The target is a PAS domain-containing protein from Emcibacter, possibly just one domain of it: MRETQKLKYTSYRKISDQEVPADHPVRLFADHWRKLRGDRPIPARQDFSPINVPVLLPYLVVLELTETDDGPDLHTRLEGEYMISLTGRSNMGASARHVMEEDGYFARLQEARETLGNGEAQFAEIEALDHKNKTHKLLRGVFPFVLDGDRKGQIFIVVGENGMSL

The starting design is an 83-residue minibinder: MTLLERLQALQDRLEAIRAADPGDLEAQEAVIREMVELLEASDNFDEEDEDDLDTFLEPLMFSGSPELREAVIDYKERREAGQ

Predicted starting complex, target first:
């Protein structure tokens, strides 16, 4: 068994929607997410299609909240190459319980429960070391989607360099 | 073999490599290159169930390879142009 997420956060600051610049991947996905949501509190996963936002796909990670015999877990359903370039690994199909350090696992689980529970996107400014120990200043957004049935869902995580513009 | 059956075999191999060592990106990229080459060479669209194939192709756009994403998009565009 190999452990390790190779992206280490060295700072994390919650920010508001308004602090995310235009044309940043987080802003562009937030706009798309709101369009898919319409009048509903949370958009349906079935309304998302990658062909509609190809420029955003490199920056996207999708985690699905699942209930297992050992408790809640998160499974990576989709993972773009920007995140892979930062972590140096592909976690496609992986269980967070099995591949993340305990602090990271609980943080992602709390994040998923919070955003799926209240229907609000979350935004942050982070500083992190990649798998080669290079420092990145990043903006991060977390967006809930519901699957068929109540309270099942996914979170879409979007990450991009601070100051980038697509 | 259909394109879908060939891609499924490559995906099984890719999943085995990821299970053994998710950090071995070189080994994963080699399988992904085989998928790209297979998609680029495929032009027999009538042998495929489009719904099944498209369900399989969607996650490949998130494979960690821009080349595979482009190959999937180009395949779908060639299929639409030929029908």
């Amino acid at each position: 068994m190999r452990e390790t997420q190779k992206l280490k956060y060295t700072s994390y600051r919650k920010i508001s929607d308004q602090e995310v610049p235009a044309d940043h991947p987080v802003r562009l996905f937030a706009d798309h997410w709101r369009k898919l949501r319409g009048d509903r509190p949370i958009p349906a996963r079935q309304d998302f299609s990658p062909i509609n936002v190809p420029v955003l796909l490199p920056y996207l990670v999708v985690l699905e909240l699942t209930e297992t015999d050992d408790g809640p877990d998160l499974h990576t359903r989709l993972e773009g190459e920007y995140m892979i370039s930062l972590t140096g690994r592909s976690n496609m199909g992986a269980s967070a319980r099995h591949v993340m350090e305990e602090d990271g696992y609980f943080a992602r689980l709390q994040e998923a429960r919070e955003t799926l529970g209240n229907g609000e996107a979350q935004f942050a400014e982070i500083e992190a070391l990649d798998h080669k120990n290079k420092t990145h200043k990043l903006l991060r957004g977390v967006f809930p989607f519901v699957l068929d049935g109540d309270r099942k869902g996914q979170i879409f995580i979007v990450v991009g360099e601070n100051g980038m513009s697509l | 073999m259909t394109l879908l059956e060939r891609l499924q075999a490559l995906q099984d191999r890719l999943e085995a490599i990821r299970a053994a060592d998710p950090g071995d990106l070189e080994a994963q990229e080699a399988v992904i290159r085989e998928m790209v080459e297979l998609l680029e060479a495929s032009d027999n669209f009538d042998e495929e169930d489009e719904d099944d194939l498209d369900t399989f192709l969607e996650p490949l756009m998130f494979s960690g390879s821009p080349e595979l994403r482009e190959a999937v998009i180009d395949y779908k565009e060639r299929r639409e142009a030929g029908q």

The site is a largely hydrophobic patch that includes the target's Pro50, Leu57, Leu60 and Leu78, bordered by Arg45 and Glu81. At the start, the binder's third helix sets Glu58, Met61 and Phe62 against this patch, and Arg69 on its fourth helix forms a salt bridge with the target's Glu81. Toward the binder's N-terminus, Arg18, Pro22 and Leu25 reach the target between Ile84 and Met92.

Every structure and outcome here comes from a prediction, and none from a measurement. Each step edits the best design so far and is compared with it.

## Step 1: Positions 41, 65 and 76

Ala41Ser/Ser65Thr/Lys76Tyr is disfavored by the calculation. Binder position 41 makes no lasting contact as either residue. Ser65 grazes the target's Glu81, and threonine loses that touch, while Tyr76 finds the target's Ile51, which the lysine did not steadily reach. A new contact is evidently no guarantee of a gain, and the three effects cannot be separated. The starting design stays.

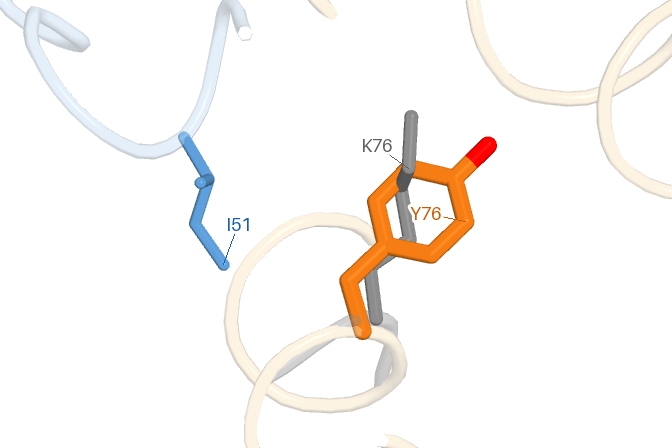
Lys76Tyr beside the target's Ile51, with the old binder laid onto the new pose, the old side chain in gray, the new one in orange and the target in blue. In every panel, a dashed line is a polar contact in that particular model; only those that persist from model to model count as bonds in the text.

## Step 2: The charge at position 58

Glu58Lys makes a far poorer predicted binder. The glutamate, on the third helix, rests against the target's Pro50, but with lysine the model cannot place the binder with confidence. The target's Arg45 is nearby, so a plausible reason is that a positive charge now sits where a negative one was welcome. Glu58 remains.

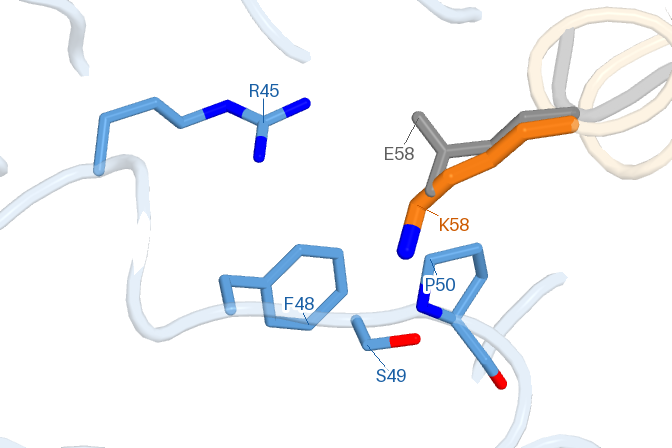
Glu58Lys laid onto the earlier design's pose, with the target's Arg45, Phe48, Ser49 and Pro50.

## Step 3: Glycine in the third helix

Pro59Gly is predicted to be neutral. The proline only brushes the target's Leu78 and Met92, and glycine keeps just the touch on Leu78. Elsewhere, the binder's Met61 picks up the target's Ile51 and its Phe62 picks up the target's Phe48, with no net benefit. The proline seems to contribute little, but the edit is not kept.

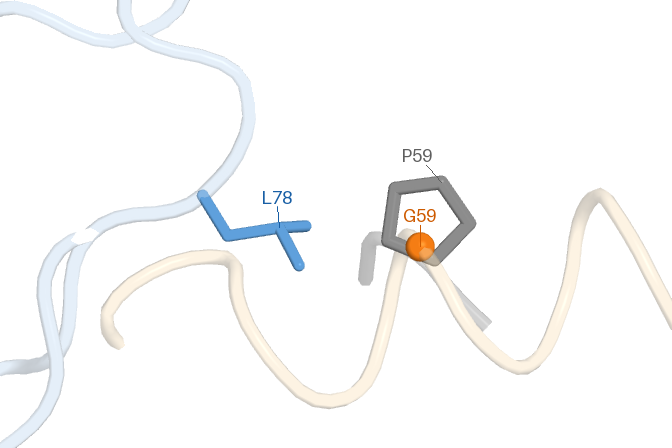
Pro59Gly next to the target's Leu78.

## Step 4: The first helix

Ala20Gln leaves the prediction about where it was. Neither side chain holds a contact with the target, which probably explains the indifference, although the binder's Pro59 does settle against the target's Leu78. Alanine stays.

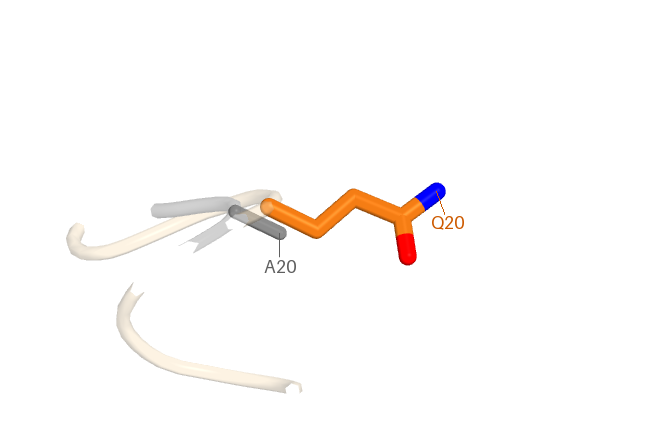
Ala20Gln, with the old binder laid onto the new pose and no target residue close enough to draw.

## Step 5: Positions 26, 59 and 65

Glu26Asp/Pro59Ile/Ser65Thr is favored by the calculation. Binder position 26 stays clear of the target, and Thr65 skims the target's Glu81 much as serine did. Ile59, however, packs against the target's Met92, which proline hardly reached. The binder's Phe62 also adds the target's Phe48 and Gly80, and Arg69 adds the target's Pro54.

A branched hydrocarbon side chain suits a methionine partner, so Ile59 is a reasonable guess at the cause, though it is not tested alone. All three edits are carried forward.

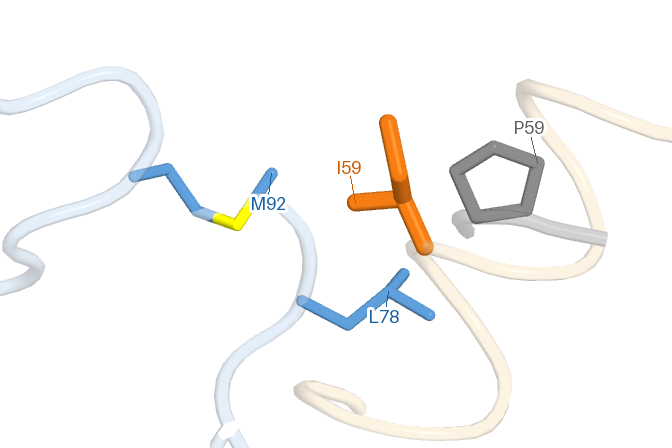
Pro59Ile with the target's Leu78 and Met92.

## Step 6: Across the third and fourth helices

With Phe62Ile/Ser63Tyr/Leu68Ala/Ile73Glu, the design is much less likely to bind, by the model, and has no reliable pose. Before the change, the binder's Phe62 nestles among the target's Phe48, Leu57, Leu60 and Leu78, and isoleucine may be unable to fill that space. Ser63 lies close to the target's Glu79 to Glu81 and Ile84, where tyrosine could be crowded. Ile73 covers the target's Ile51 and Pro54, an unpromising home for a charge. Leu68 has no steady target contact but may support the fold. Any of these could contribute, and none is kept.

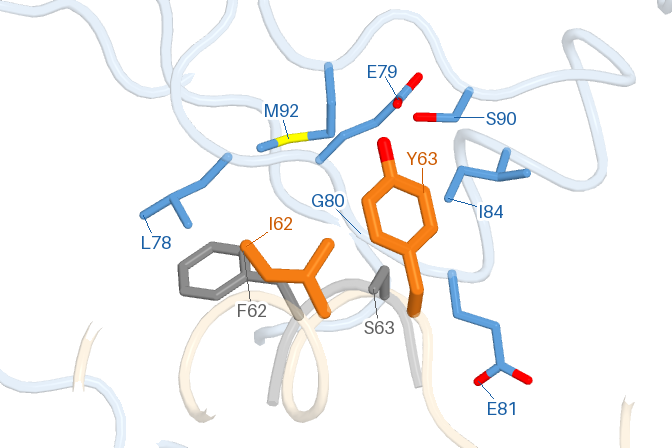
Phe62Ile and Ser63Tyr laid onto the earlier design's pose, near target residues including Leu78, Glu81 and Ile84.

## Step 7: Position 76 on its own

Lys76Tyr is predicted to be beneficial. On the fourth helix, lysine only just reaches the target's Ile51, whereas tyrosine packs against it. A broad aromatic ring is likely a better cover for this hydrophobic side chain than a flexible, charged one.

The same edit belonged to the disfavored set in step 1. Both its companions and the underlying design differed there, so a set's result need not apply to each member. Tyr76 joins the best design so far.

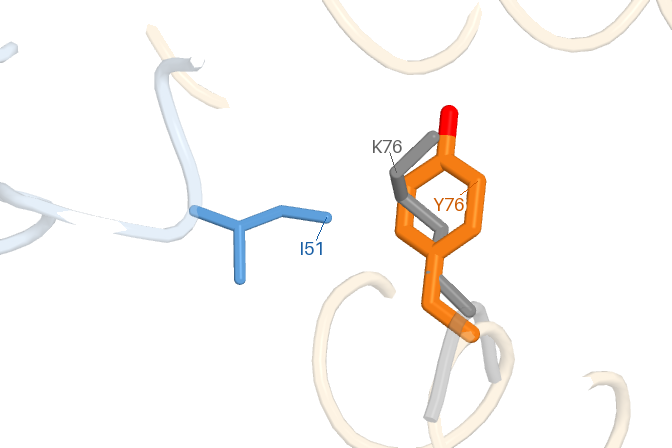
Lys76Tyr and the target's Ile51.

## Step 8: A loop glutamate

Glu48Ala is neither favored nor disfavored by the calculation. This binder loop position has no lasting contact with the target before or after, so its charge appears to matter little. The edit is set aside.

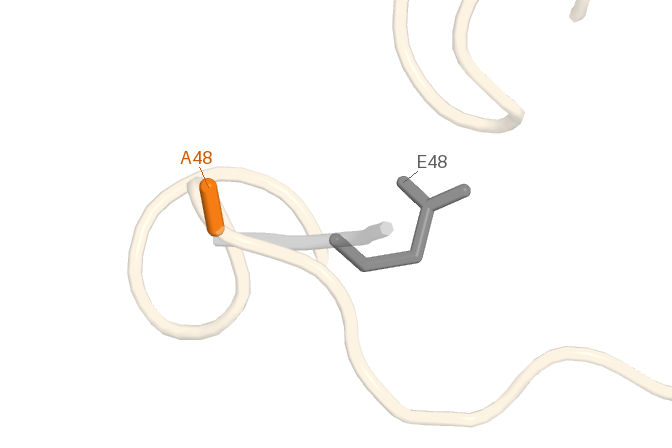
Glu48Ala, with the old binder laid onto the new pose and no target residue within drawing range.

## Step 9: Positions 58, 62, 63 and 69

Glu58Arg/Phe62Leu/Ser63Pro/Arg69Gly is strongly disfavored by the calculation, which finds no trustworthy placement. In the best design so far, Glu58 forms a salt bridge with the target's Arg45, and arginine would set like charges together. Glycine at 69 can neither bridge to the target's Glu81 nor pack on its Pro54 and Pro58. Leucine removes the ring from binder position 62, and proline at 63 may distort the helix end beside the target. The blame cannot be apportioned, and all four edits are dropped.

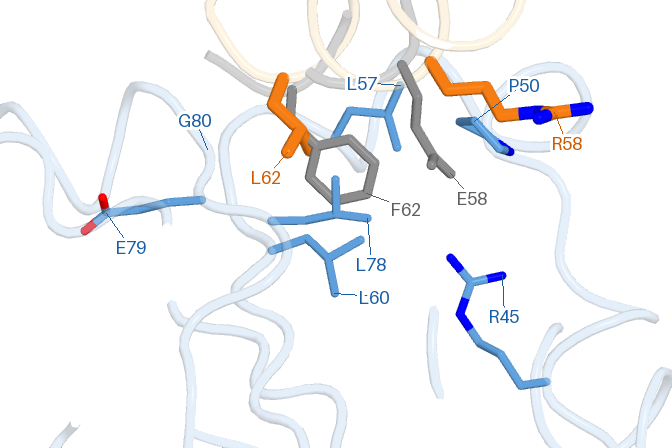
Phe62Leu and Glu58Arg among target residues including Arg45, Pro50, Leu57, Leu60 and Leu78.

## Step 10: Positions 48, 55, 66 and 80

Glu48Ala/Thr55Glu/Pro66Glu/Glu80Tyr gives a better predicted binder. Binder positions 48, 55 and 80 make no steady target contact in either form, and Glu66 grazes the target's Glu81 as proline did. The binder's Phe62 even loses its contact with the target's Gly80. The contacts do not explain this gain. Glu48Ala was neutral alone, which hints at the other edits or the combination. All four are carried forward.

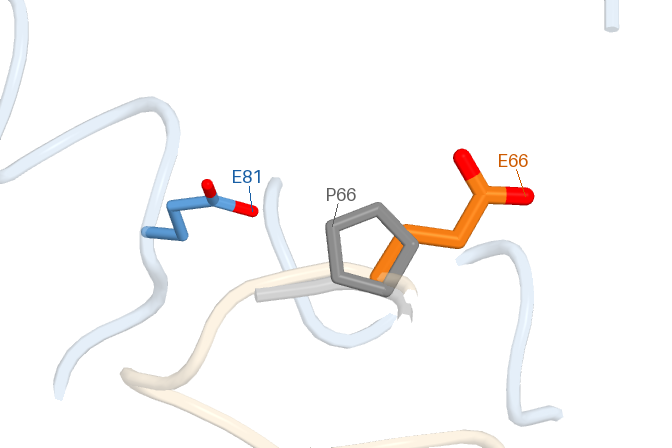
Pro66Glu near the target's Glu81.

## Step 11: A shorter side chain at position 17

Ile17Val makes no appreciable difference to the prediction. It trims one carbon from a residue on the binder's first helix, and neither version engages the target. Isoleucine stays.

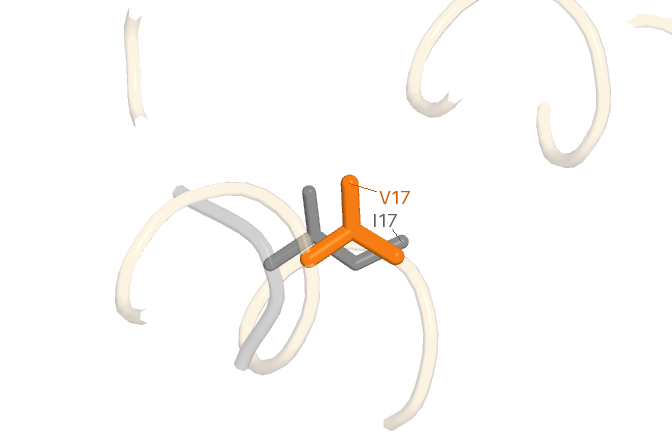
Ile17Val, with no target residue near enough to show.

## Step 12: Position 62 on its own

Phe62Leu is predicted to be severely deleterious. The phenylalanine contacts the target's Phe48, Leu57, Leu60, Val62, Leu78 and Glu79, and its backbone hydrogen-bonds to that of Glu81. Leucine lies only against the target's Pro50 and Leu78, and the binder shifts.

The binder's Glu58 loses its hold on the target's Arg45 and Leu78, and Ile59 leaves the target's Met92. Arg18 and Pro22 regain their starting contacts around the target's Ser90 and Met92, but this does not compensate. Since leucine is hydrophobic too, the ring's size and flat shape probably seat the binder. Phe62 is retained.

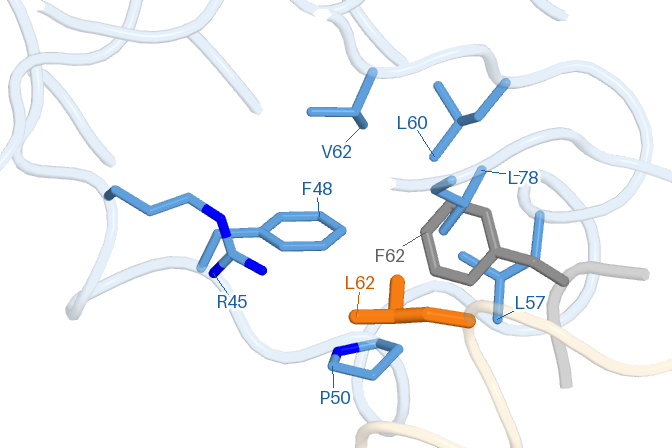
Phe62Leu with target residues including Phe48, Pro50, Leu57, Leu60, Val62 and Leu78.

## Step 13: Positions 58, 62 and 69

Glu58Tyr/Phe62Glu/Arg69Leu leaves the design far less likely to bind, by the model, with its position on the target uncertain. Tyrosine and leucine cannot make the salt bridges to the target's Arg45 and Glu81, and glutamate offers a charge to the hydrophobic pocket that held the binder's Phe62. Each is a plausible cost, though they are not separated here. The set is discarded.

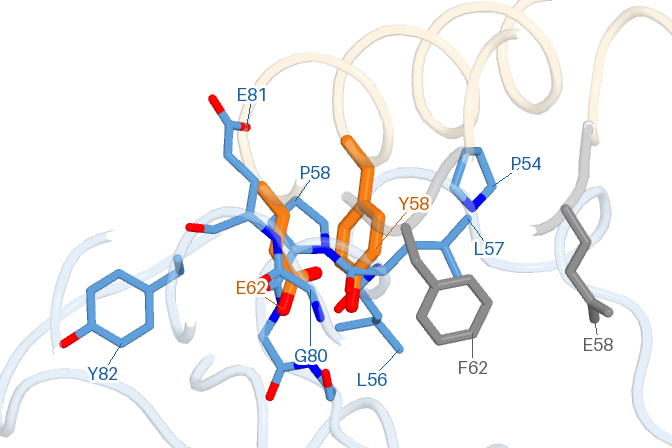
Phe62Glu and Glu58Tyr laid onto the earlier design's pose, with target residues including Leu57, Leu60 and Glu81.

## Step 14: Positions 59, 61, 62 and 73

Ile59Leu/Met61Glu/Phe62Tyr/Ile73Val is a much poorer predicted binder, again without a dependable pose. The edits at binder positions 59 and 73 modestly reshape side chains that rest on the target's Met92 and Pro54. Met61Glu puts a charge where methionine covered the target's Pro50 and Ile51, and Phe62Tyr adds a hydroxyl that the pocket may not accommodate. These two polar changes are the likelier suspects, but neither is isolated. None of the four is kept.

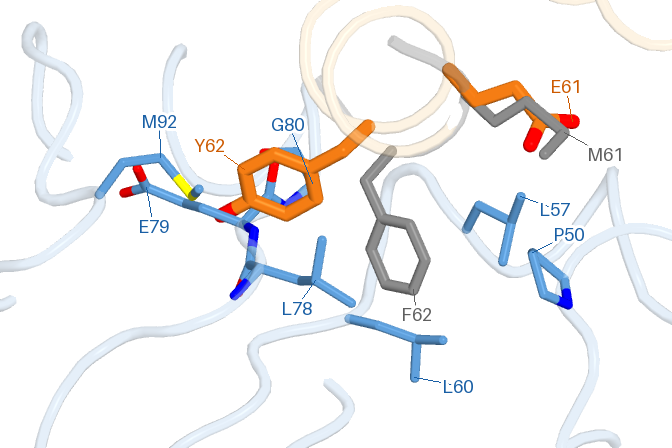
Phe62Tyr and Met61Glu laid onto the earlier design's pose, with target residues including Pro50, Leu57, Leu60 and Leu78.

## Step 15: Position 82

Gly82Asp comes out as neutral in the calculation. At the binder's C-terminal end, neither glycine nor aspartate holds a target contact, so the added charge has no evident partner. Glycine stays.

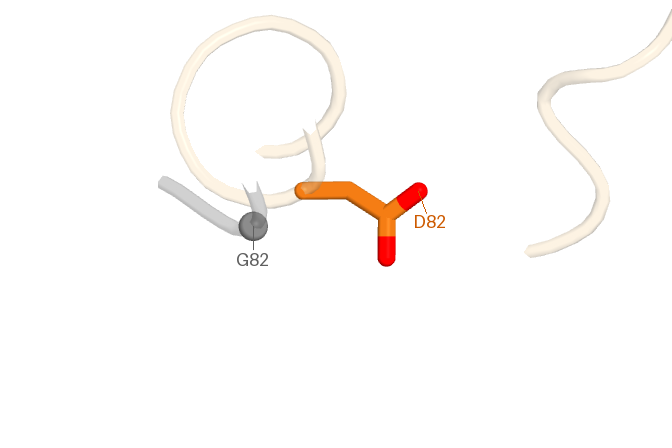
Gly82Asp, with no target residue close enough to appear.

## What this target wants

The best design overall comes from step 10 and carries Glu26Asp/Glu48Ala/Thr55Glu/Pro59Ile/Ser65Thr/Pro66Glu/Lys76Tyr/Glu80Tyr. It is a far better predicted binder than the start, with a confidently modelled interface.

Its sequence is: MTLLERLQALQDRLEAIRAADPGDLDAQEAVIREMVELLEASDNFDEADEDDLDEFLEILMFSGTEELREAVIDYYERRYAGQ

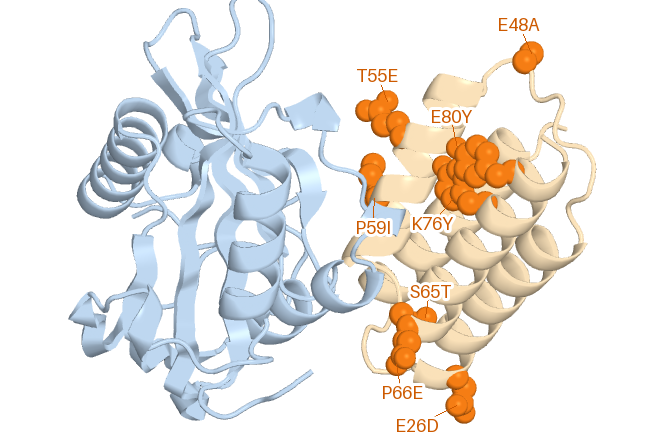
The final complex, with the target in pale blue, the binder in pale orange and the side chains that differ from the start as orange spheres.

The predictions favor an interface carried by the binder's third and fourth helices. At its center is phenylalanine at binder position 62, in the pocket lined by the target's Phe48, Leu57, Leu60, Val62 and Leu78. On either side are complementary charges: the binder's Glu58 for the target's Arg45, and its Arg69 for the target's Glu81.

Around these, the model favors hydrophobic cover, with Ile59 on the target's Met92, Met61 on its Pro50 and Ile51, Ile73 on its Pro54, and Tyr76 on its Ile51. Single edits support Glu58, Phe62 and Tyr76, while the case for the others rests on contacts and combined edits.

The clearest things to avoid, by these predictions, are a positive charge at binder position 58 and the loss of the ring at 62, even to leucine. Putting charges on the hydrophobic patch or removing Arg69 also looks risky, though both are tried only alongside other edits.